# Designing a minibinder for a Pseudonocardia CBS domain protein

The target is a CBS domain protein from Pseudonocardia.

Target sequence: MTTGPQRLAAPPESRDGDPPVSRMMTRRIIGLTPDAPASAALTLMASAGVHHLPVFYGNRCRAVLREADVIQHLAASPTSPVDRAATRVGRLIRPLTSVDMSARRSDAARCMNAAGTDAVLVIGHHGPAGIVTAADLVRSLADERAHPESAPS

Starting binder sequence: SILSEEEVEAFFEENPEVKKFILAILESMGEEAEVIYLNEDGKVYRVIARRLEDGRIVFSVERL

Backbone model:
């Protein structure tokens, strides 16, 4: 299990075409502990418009709850409202891989691909700073050509 | 509804991991950290930590 940020070897890509993860990451962290009810987490995801919630163990964030996994679990137990109400986030988590603030969009993509995940945590100097999803990477690419003014000022 | 100072203290006694986590974020962000926290009962809280100019850290908690 990897406990620190992953940093892949830099590709020969242009810096203009490979922005830092800090430009696309979600900075407001919406999180939960493993004891939270999974059904309530699904409601929170819907209201917040997010599909991944980091899960905290003490002062560390090493796990993620995916909306699809909660939906799949609830669908597999349609006749037991008690089981649905009782299911805790900790039963449905996946490992959350991390990258540091110096990582580029391509580094995040390579990390997701290598780990078979669709989200990474961004680690700042003193702890978590944000989260980047595969959808964020796609949006960043699409916006790059449509909105050049999104470059840092 | 915004929690009083006494209620915030009780909240962190009942949820010590939330305090640890928001302080770690504050160290990374510098001046202000915000966490939306879903507890084991399904209640949602907005937890904010701010670093004052004199270095003290103040917390606010709002039950959503």
């Amino acid at each position: 299990m990897t406990t620190g940020p992953q940093r892949l070897a830099a590709p020969p890509e242009s810096r203009d075409g490979d922005p830092p993860v800090s430009r696309m990451m979600t900075r407001r962290i919406i999180g939960l502990t493993p004891d939270a009810p999974a059904s309530a987490a699904l409601t929170l995801m819907a209201s917040a418009g997010v599909h991944h919630l980091p899960v905290f163990y003490g002062n560390r964030c090493r796990a993620v709850l995916r909306e699809a996994d909660v939906i799949q679990h609830l669908a597999a137990s349609p006749t037991s409202p008690v089981d649905r109400a009782a299911t805790r986030v900790g039963r449905l988590i996946r490992p959350l891989t991390s990258v540091d603030m110096s990582a580029r969009r391509s580094d995040a993509a390579r990390c997701m691909n290598a780990a078979g995940t669709d989200a990474v945590l961004v680690i700042g100097h003193h702890g978590p700073a944000g989260i980047v999803t595969a959808a964020d990477l796609v949006r960043s690419l699409a916006d790059e050509r449509a909105h050049p003014e999104s470059a840092p000022s | 509804s915004i929690l009083s100072e006494e209620e915030v203290e009780a909240f962190f006694e009942e949820n010590p991991e939330v305090k640890k986590f928001i302080l770690a974020i504050l160290e990374s962000m510098g001046e202000e950290a915000e966490v939306i926290y879903l507890n084991e009962d399904g209640k949602v809280y907005r937890v904010i930590a701010r670093r004052l100019e004199d270095g003290r850290i103040v917390f606010s908690v709002e039950r959503l």

All structures and effects on binding described here come from a model's assessment of the interface, and none has been measured.

## L38F

Binder L38, on the first strand, forms a backbone hydrogen bond with target G31 and nestles against L32, A36, A40 and A41. What happens when it becomes phenylalanine?

Predicted binding is greatly reduced, and the starting design remains the running best. The model cannot place this candidate on the target with confidence. The rigid ring is probably too large for the hydrophobic recess that holds leucine.

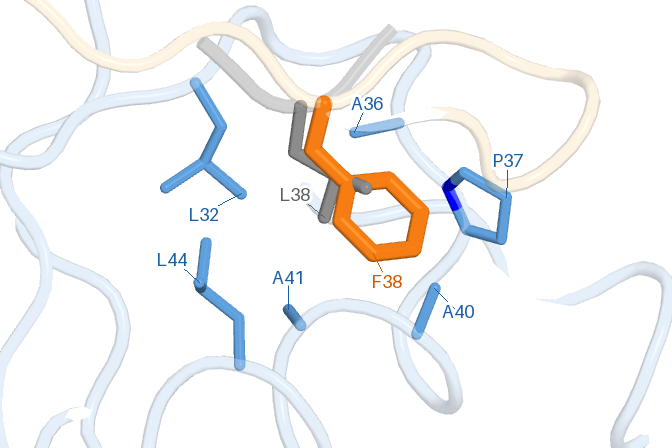
L38F, laid onto the earlier pose, with the old side chain in gray, the new one in orange and target residues including L32, A40 and A41 in blue. The close-ups each come from a single predicted structure, whose polar contacts are dashed; some don't hold up in repeat predictions, and the text doesn't count them.

## S28E

On the binder's second helix, S28 hydrogen-bonds to the backbone of target G127. How does glutamate compare?

Predicted binding is essentially unchanged, so the mutation is not kept. E28 hydrogen-bonds to the backbone of target H125 and H126 and touches G124 and A129, while binder Y37 gains contact with target T33. One way of holding this region seems to replace another of similar value.

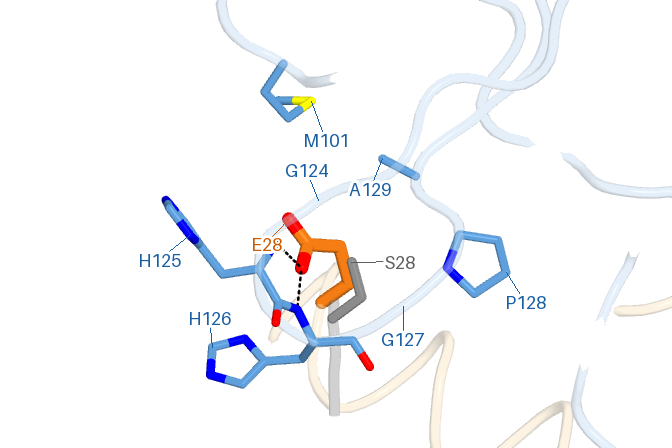
S28E beside the target stretch from G124 to A129.

## E17K

Binder E17, also on the second helix, rests against target G58 and hydrogen-bonds to its backbone. What does reversing the charge with lysine do?

The modelled interaction gets weaker, and E17 stays. K17 only grazes target G58, without the hydrogen bond, and binder F21 loses contact with target I29. Lysine appears to offer this loop nothing in exchange for the lost bond.

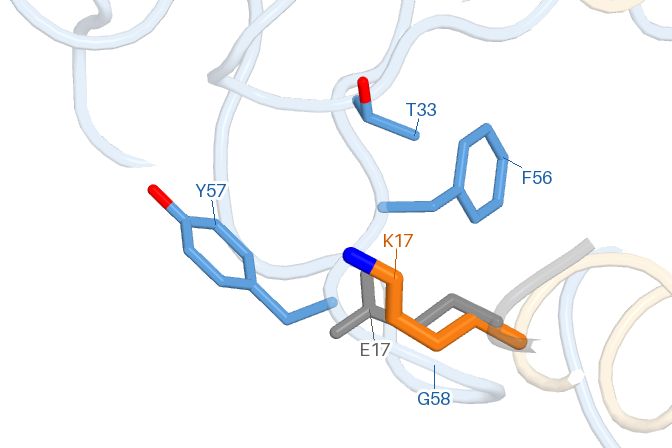
E17K near target T33, F56, Y57 and G58.

## I25M

I25, in the binder's second helix, leans on target I29. How does methionine fare in its place?

This candidate is favored by the calculation and becomes the running best. M25 keeps the contact with target I29 and also reaches P128. Elsewhere, binder I36 now meets target R28, and binder Y37 meets target T33. The longer, unbranched side chain probably spans this nonpolar surface more easily.

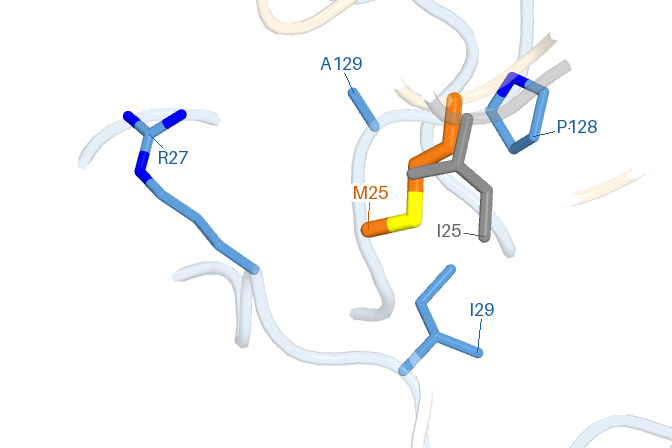
I25M with target R27, I29, P128 and A129.

## E17L

In the running best, binder E17 lies against target T33 and G58. What follows from putting a hydrophobic leucine there?

The candidate underperforms in silico and is set aside. L17 touches target G58 but no longer T33. A branched, nonpolar side chain may be a poor match for the polar backbone of this loop.

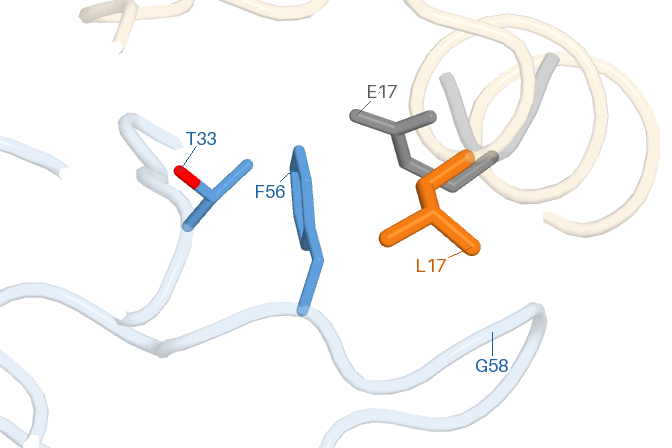
E17L alongside target T33, F56 and G58.

## E17G

Binder E17 still contacts target T33 and G58. What if glycine removes its side chain altogether?

The modelled interaction gets stronger, and E17G joins I25M in the running best. G17 makes only glancing contact with target G58 and N59, so the contacts do not explain the gain. Perhaps the helix settles more comfortably against the loop with no side chain in between.

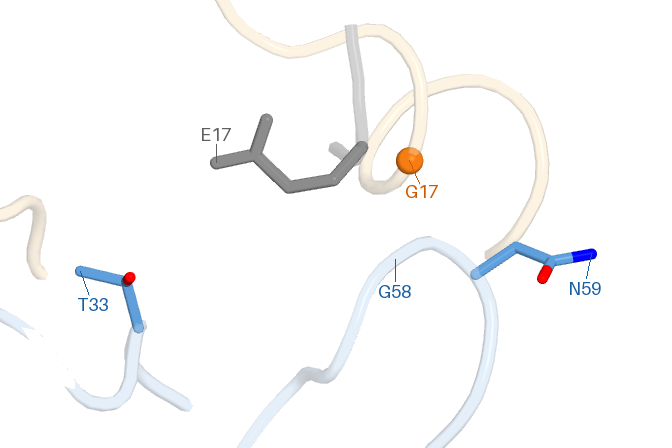
E17G next to target T33, G58 and N59.

## F21Y

From the second helix, binder F21 sits among target I29, F56, N59, C61 and P128. What is the effect of tyrosine, which adds a hydroxyl to the ring?

By the model, this candidate is far less likely to bind, and F21 is retained. Y21 keeps only the contact with target F56. Binder M25 also loses target P128, and binder V35 and Y37 lose target F56. The largely nonpolar pocket probably lacks room or a partner for the hydroxyl, forcing the binder to sit differently.

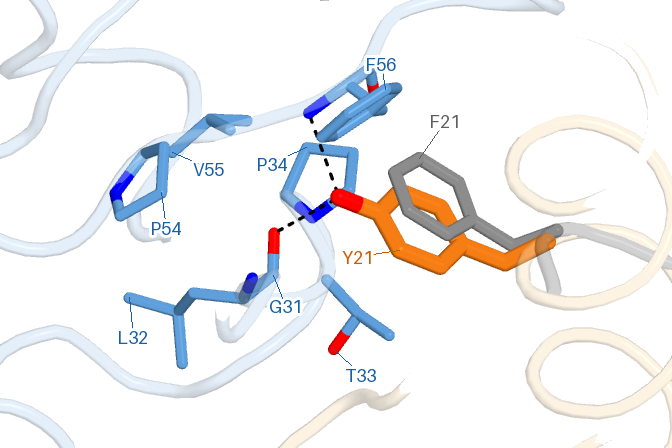
F21Y, with the old binder laid onto the new pose, near target residues including T33, P54 and F56.

## M29Q

Binder M29, on the second helix, touches target R27. How does glutamine, similar in length but polar, perform?

Predicted binding is improved, and M29Q is carried forward. Q29 still lies along target R27 and adds hydrogen bonds to the backbone of R27 and A129. Its amide can both donate and accept hydrogen bonds, which likely lets it bridge these separate stretches of the target.

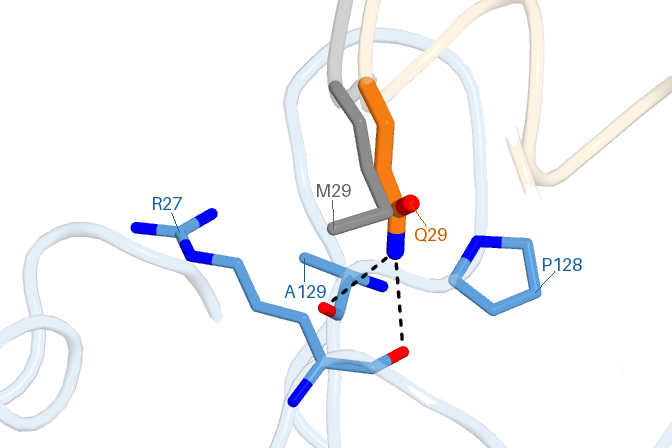
M29Q with target R27, P128 and A129.

## M25T

Binder M25 extends from its helix to target I29 and P128. What happens with the smaller, polar threonine?

The calculation strongly disfavors it, so methionine stays. T25 scarcely reaches either target residue. Together with the earlier isoleucine, this suggests that the position needs nonpolar length, and that branching close to the backbone is a poor substitute.

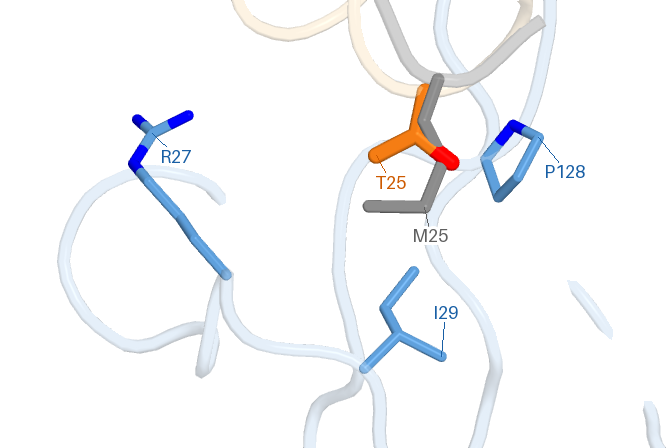
M25T facing target R27, I29 and P128.

## G17L

Binder G17 just brushes target G58 and N59. How does leucine, generally a better helix former, compare?

The modelled interaction becomes much weaker, and glycine is kept. L17 makes only faint contact with target G58, and binder F21 loses target N59. Bulk here may hold the helix off the loop. That would fit glycine faring best, with glutamate perhaps offsetting some of its size through polar contact that lysine and leucine do not make.

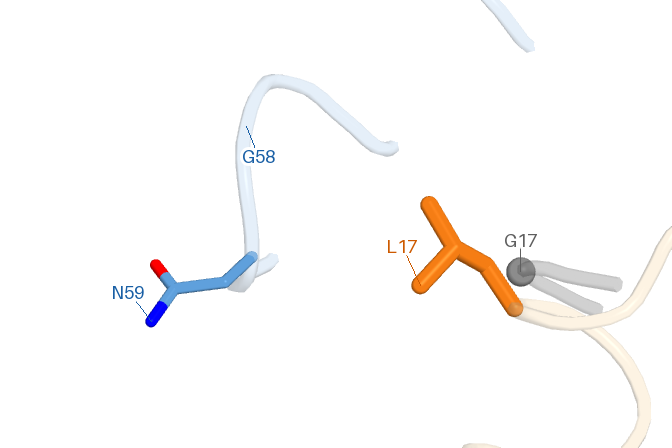
G17L beside target G58 and N59.

## L38A

Binder L38 now contacts target L32, A36, A40, A41 and L44, while its backbone pairs with G31. What does trimming it to alanine do?

Predicted binding drops sharply, leaving the running best as it is. A38 keeps the backbone bond to target G31 and adds one to T33, but the hydrophobic contacts disappear. Backbone pairing apparently cannot make up for an empty recess. With phenylalanine also disfavored, the site seems selective for size.

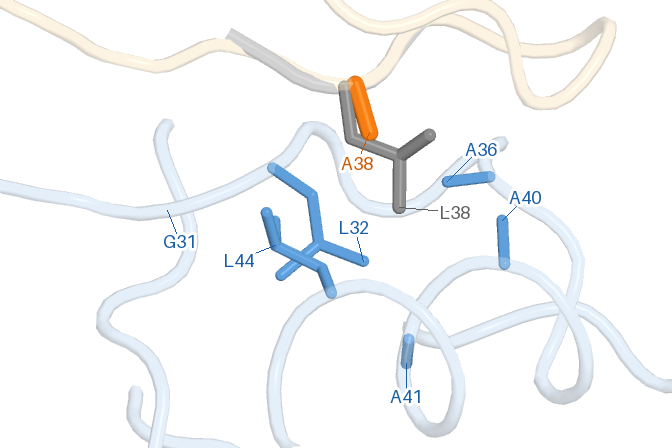
L38A among target G31, L32, A36, A40, A41 and L44.

## F21N

The ring of binder F21 is surrounded by target I29, F56, N59, C61 and P128. How does a small, polar asparagine fare there?

This candidate underperforms by a wide margin in silico and is dropped. N21 touches only target F56 and N59. Binder M25 loses target P128, binder V35 loses target F56, and binder Q29 loses its hydrogen bond to target R27. Underfilling the pocket likely loosens the surrounding interface too.

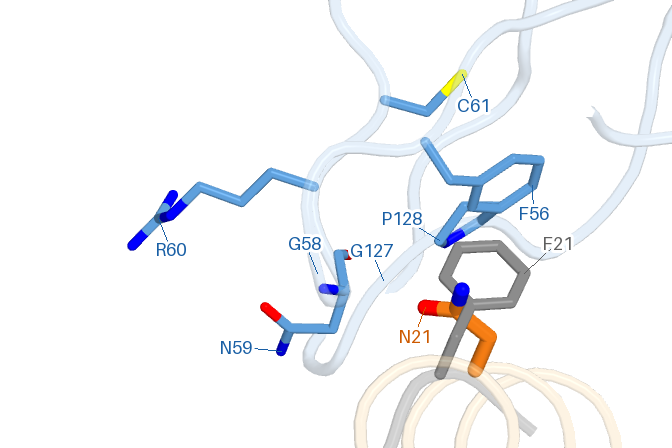
F21N with target residues including F56, N59, C61 and P128.

## F21R

Binder F21 occupies the same pocket, between target I29, F56, N59, C61 and P128. What about arginine, which is long and positively charged?

Arginine is heavily disfavored by the calculation and is not adopted. R21 contacts only target F56. Binder M25 parts from target P128, and binder Q29 loses its hydrogen bonds to target R27 and A129. Length evidently does not replace the ring, and burying a charge here is probably costly.

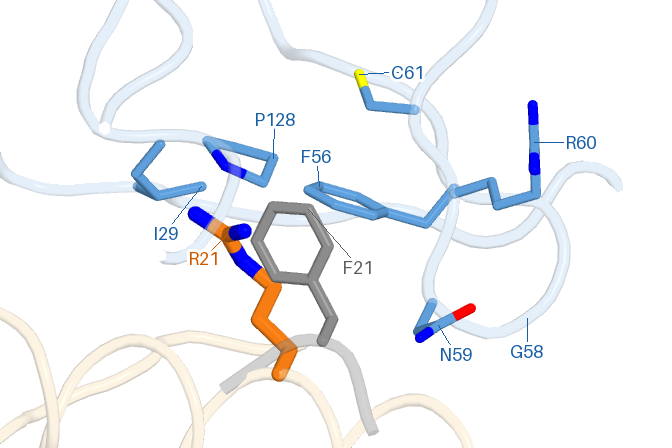
F21R amid target residues including I29, F56, C61 and P128.

## V35L

On the binder's first strand, V35 touches target F56. What changes with leucine, one carbon larger?

The model finds this candidate more likely to bind, making it the new running best. L35 contacts target I29 as well as F56, and binder Q29 now also rests against target A129. The extra reach plausibly fills out the hydrophobic cluster shared with binder F21 and M25.

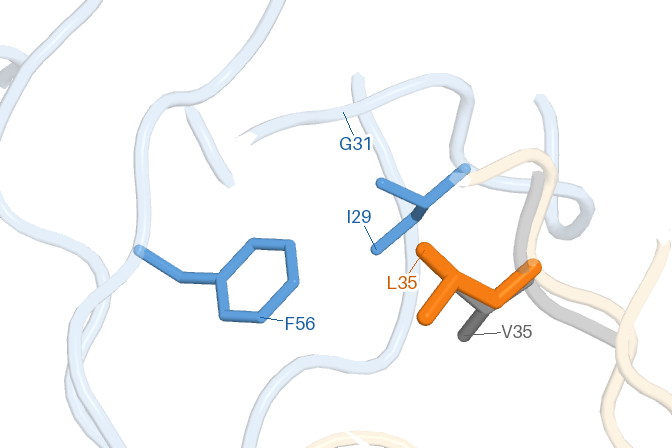
V35L near target I29, G31 and F56.

## Q29E

Binder Q29 lies against target R27 and A129 and hydrogen-bonds to the backbone of each. What happens when glutamate brings a negative charge to this spot?

Predicted binding is much reduced, so glutamine remains. E29 forms a salt bridge with target R27 but gives up the hydrogen bonds to the backbone, and binder E34 loses its backbone pairing with target I29. A carboxylate cannot donate hydrogen bonds as an amide does, and the charge pair seems not to compensate.

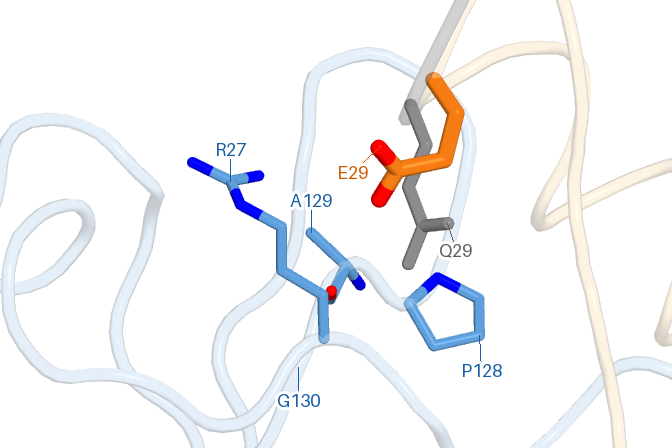
Q29E with target R27, P128, A129 and G130.

## F21L

Binder F21 presents its ring to target I29, F56, N59, C61 and P128. How does leucine, hydrophobic but not aromatic, compare?

The modelled interaction gets far weaker, and the mutation is discarded. L21 retains only target F56 and P128. Binder Q29 no longer rests against target A129, and binder L35 loses target F56. Hydrophobicity alone appears insufficient without the size and flat shape of phenylalanine.

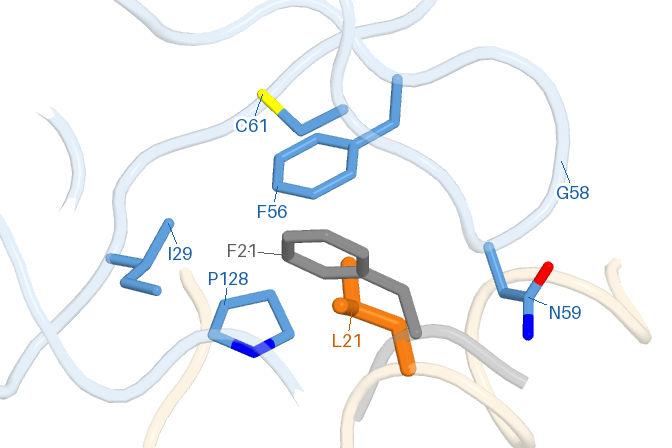
F21L with target residues including I29, F56, N59, C61 and P128.

## E17G, I25M, M29Q and V35L together

The overall best design carries these four mutations. Its predicted binding is greatly improved over the start, and the model is confident of its interface.

Final binder sequence: SILSEEEVEAFFEENPGVKKFILAMLESQGEEAELIYLNEDGKVYRVIARRLEDGRIVFSVERL

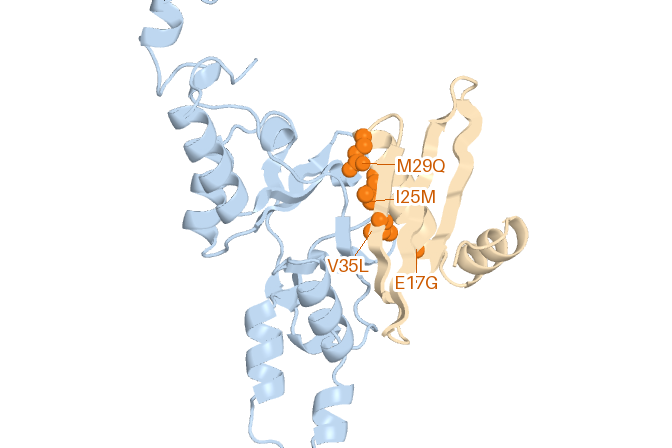
The whole final complex, with the target in pale blue, the binder in pale orange and the side chains that differ from the start as orange spheres.

## What this target wants from a binder

The predictions favor a binder strand that pairs with the target's strand, here through the backbones of binder E34, I36 and L38 with target I29 and G31. Binder position 38 also calls for a medium-sized hydrophobic side chain to fill the recess formed by target L32, A36, A40, A41 and L44. Leucine suits it, whereas alanine seems too small and phenylalanine too large.

Beside that strand, the calculations favor a closely fitted hydrophobic cluster over target I29, F56 and P128. Binder F21 is its centre, and tyrosine, asparagine, arginine and leucine there all sharply reduce predicted binding. Its neighbours on the binder benefit from nonpolar reach, with methionine preferred to isoleucine or threonine at 25, and leucine to valine at 35.

Around the cluster, the model prefers a neutral amide at binder position 29, hydrogen-bonded to the backbone of target R27 and A129. Glutamate there is disfavored despite its salt bridge. At binder position 17, facing the target's G58 loop, glycine is favored, while lysine and leucine are best avoided. Binder position 28 is more forgiving, with serine and glutamate predicted to serve about equally well.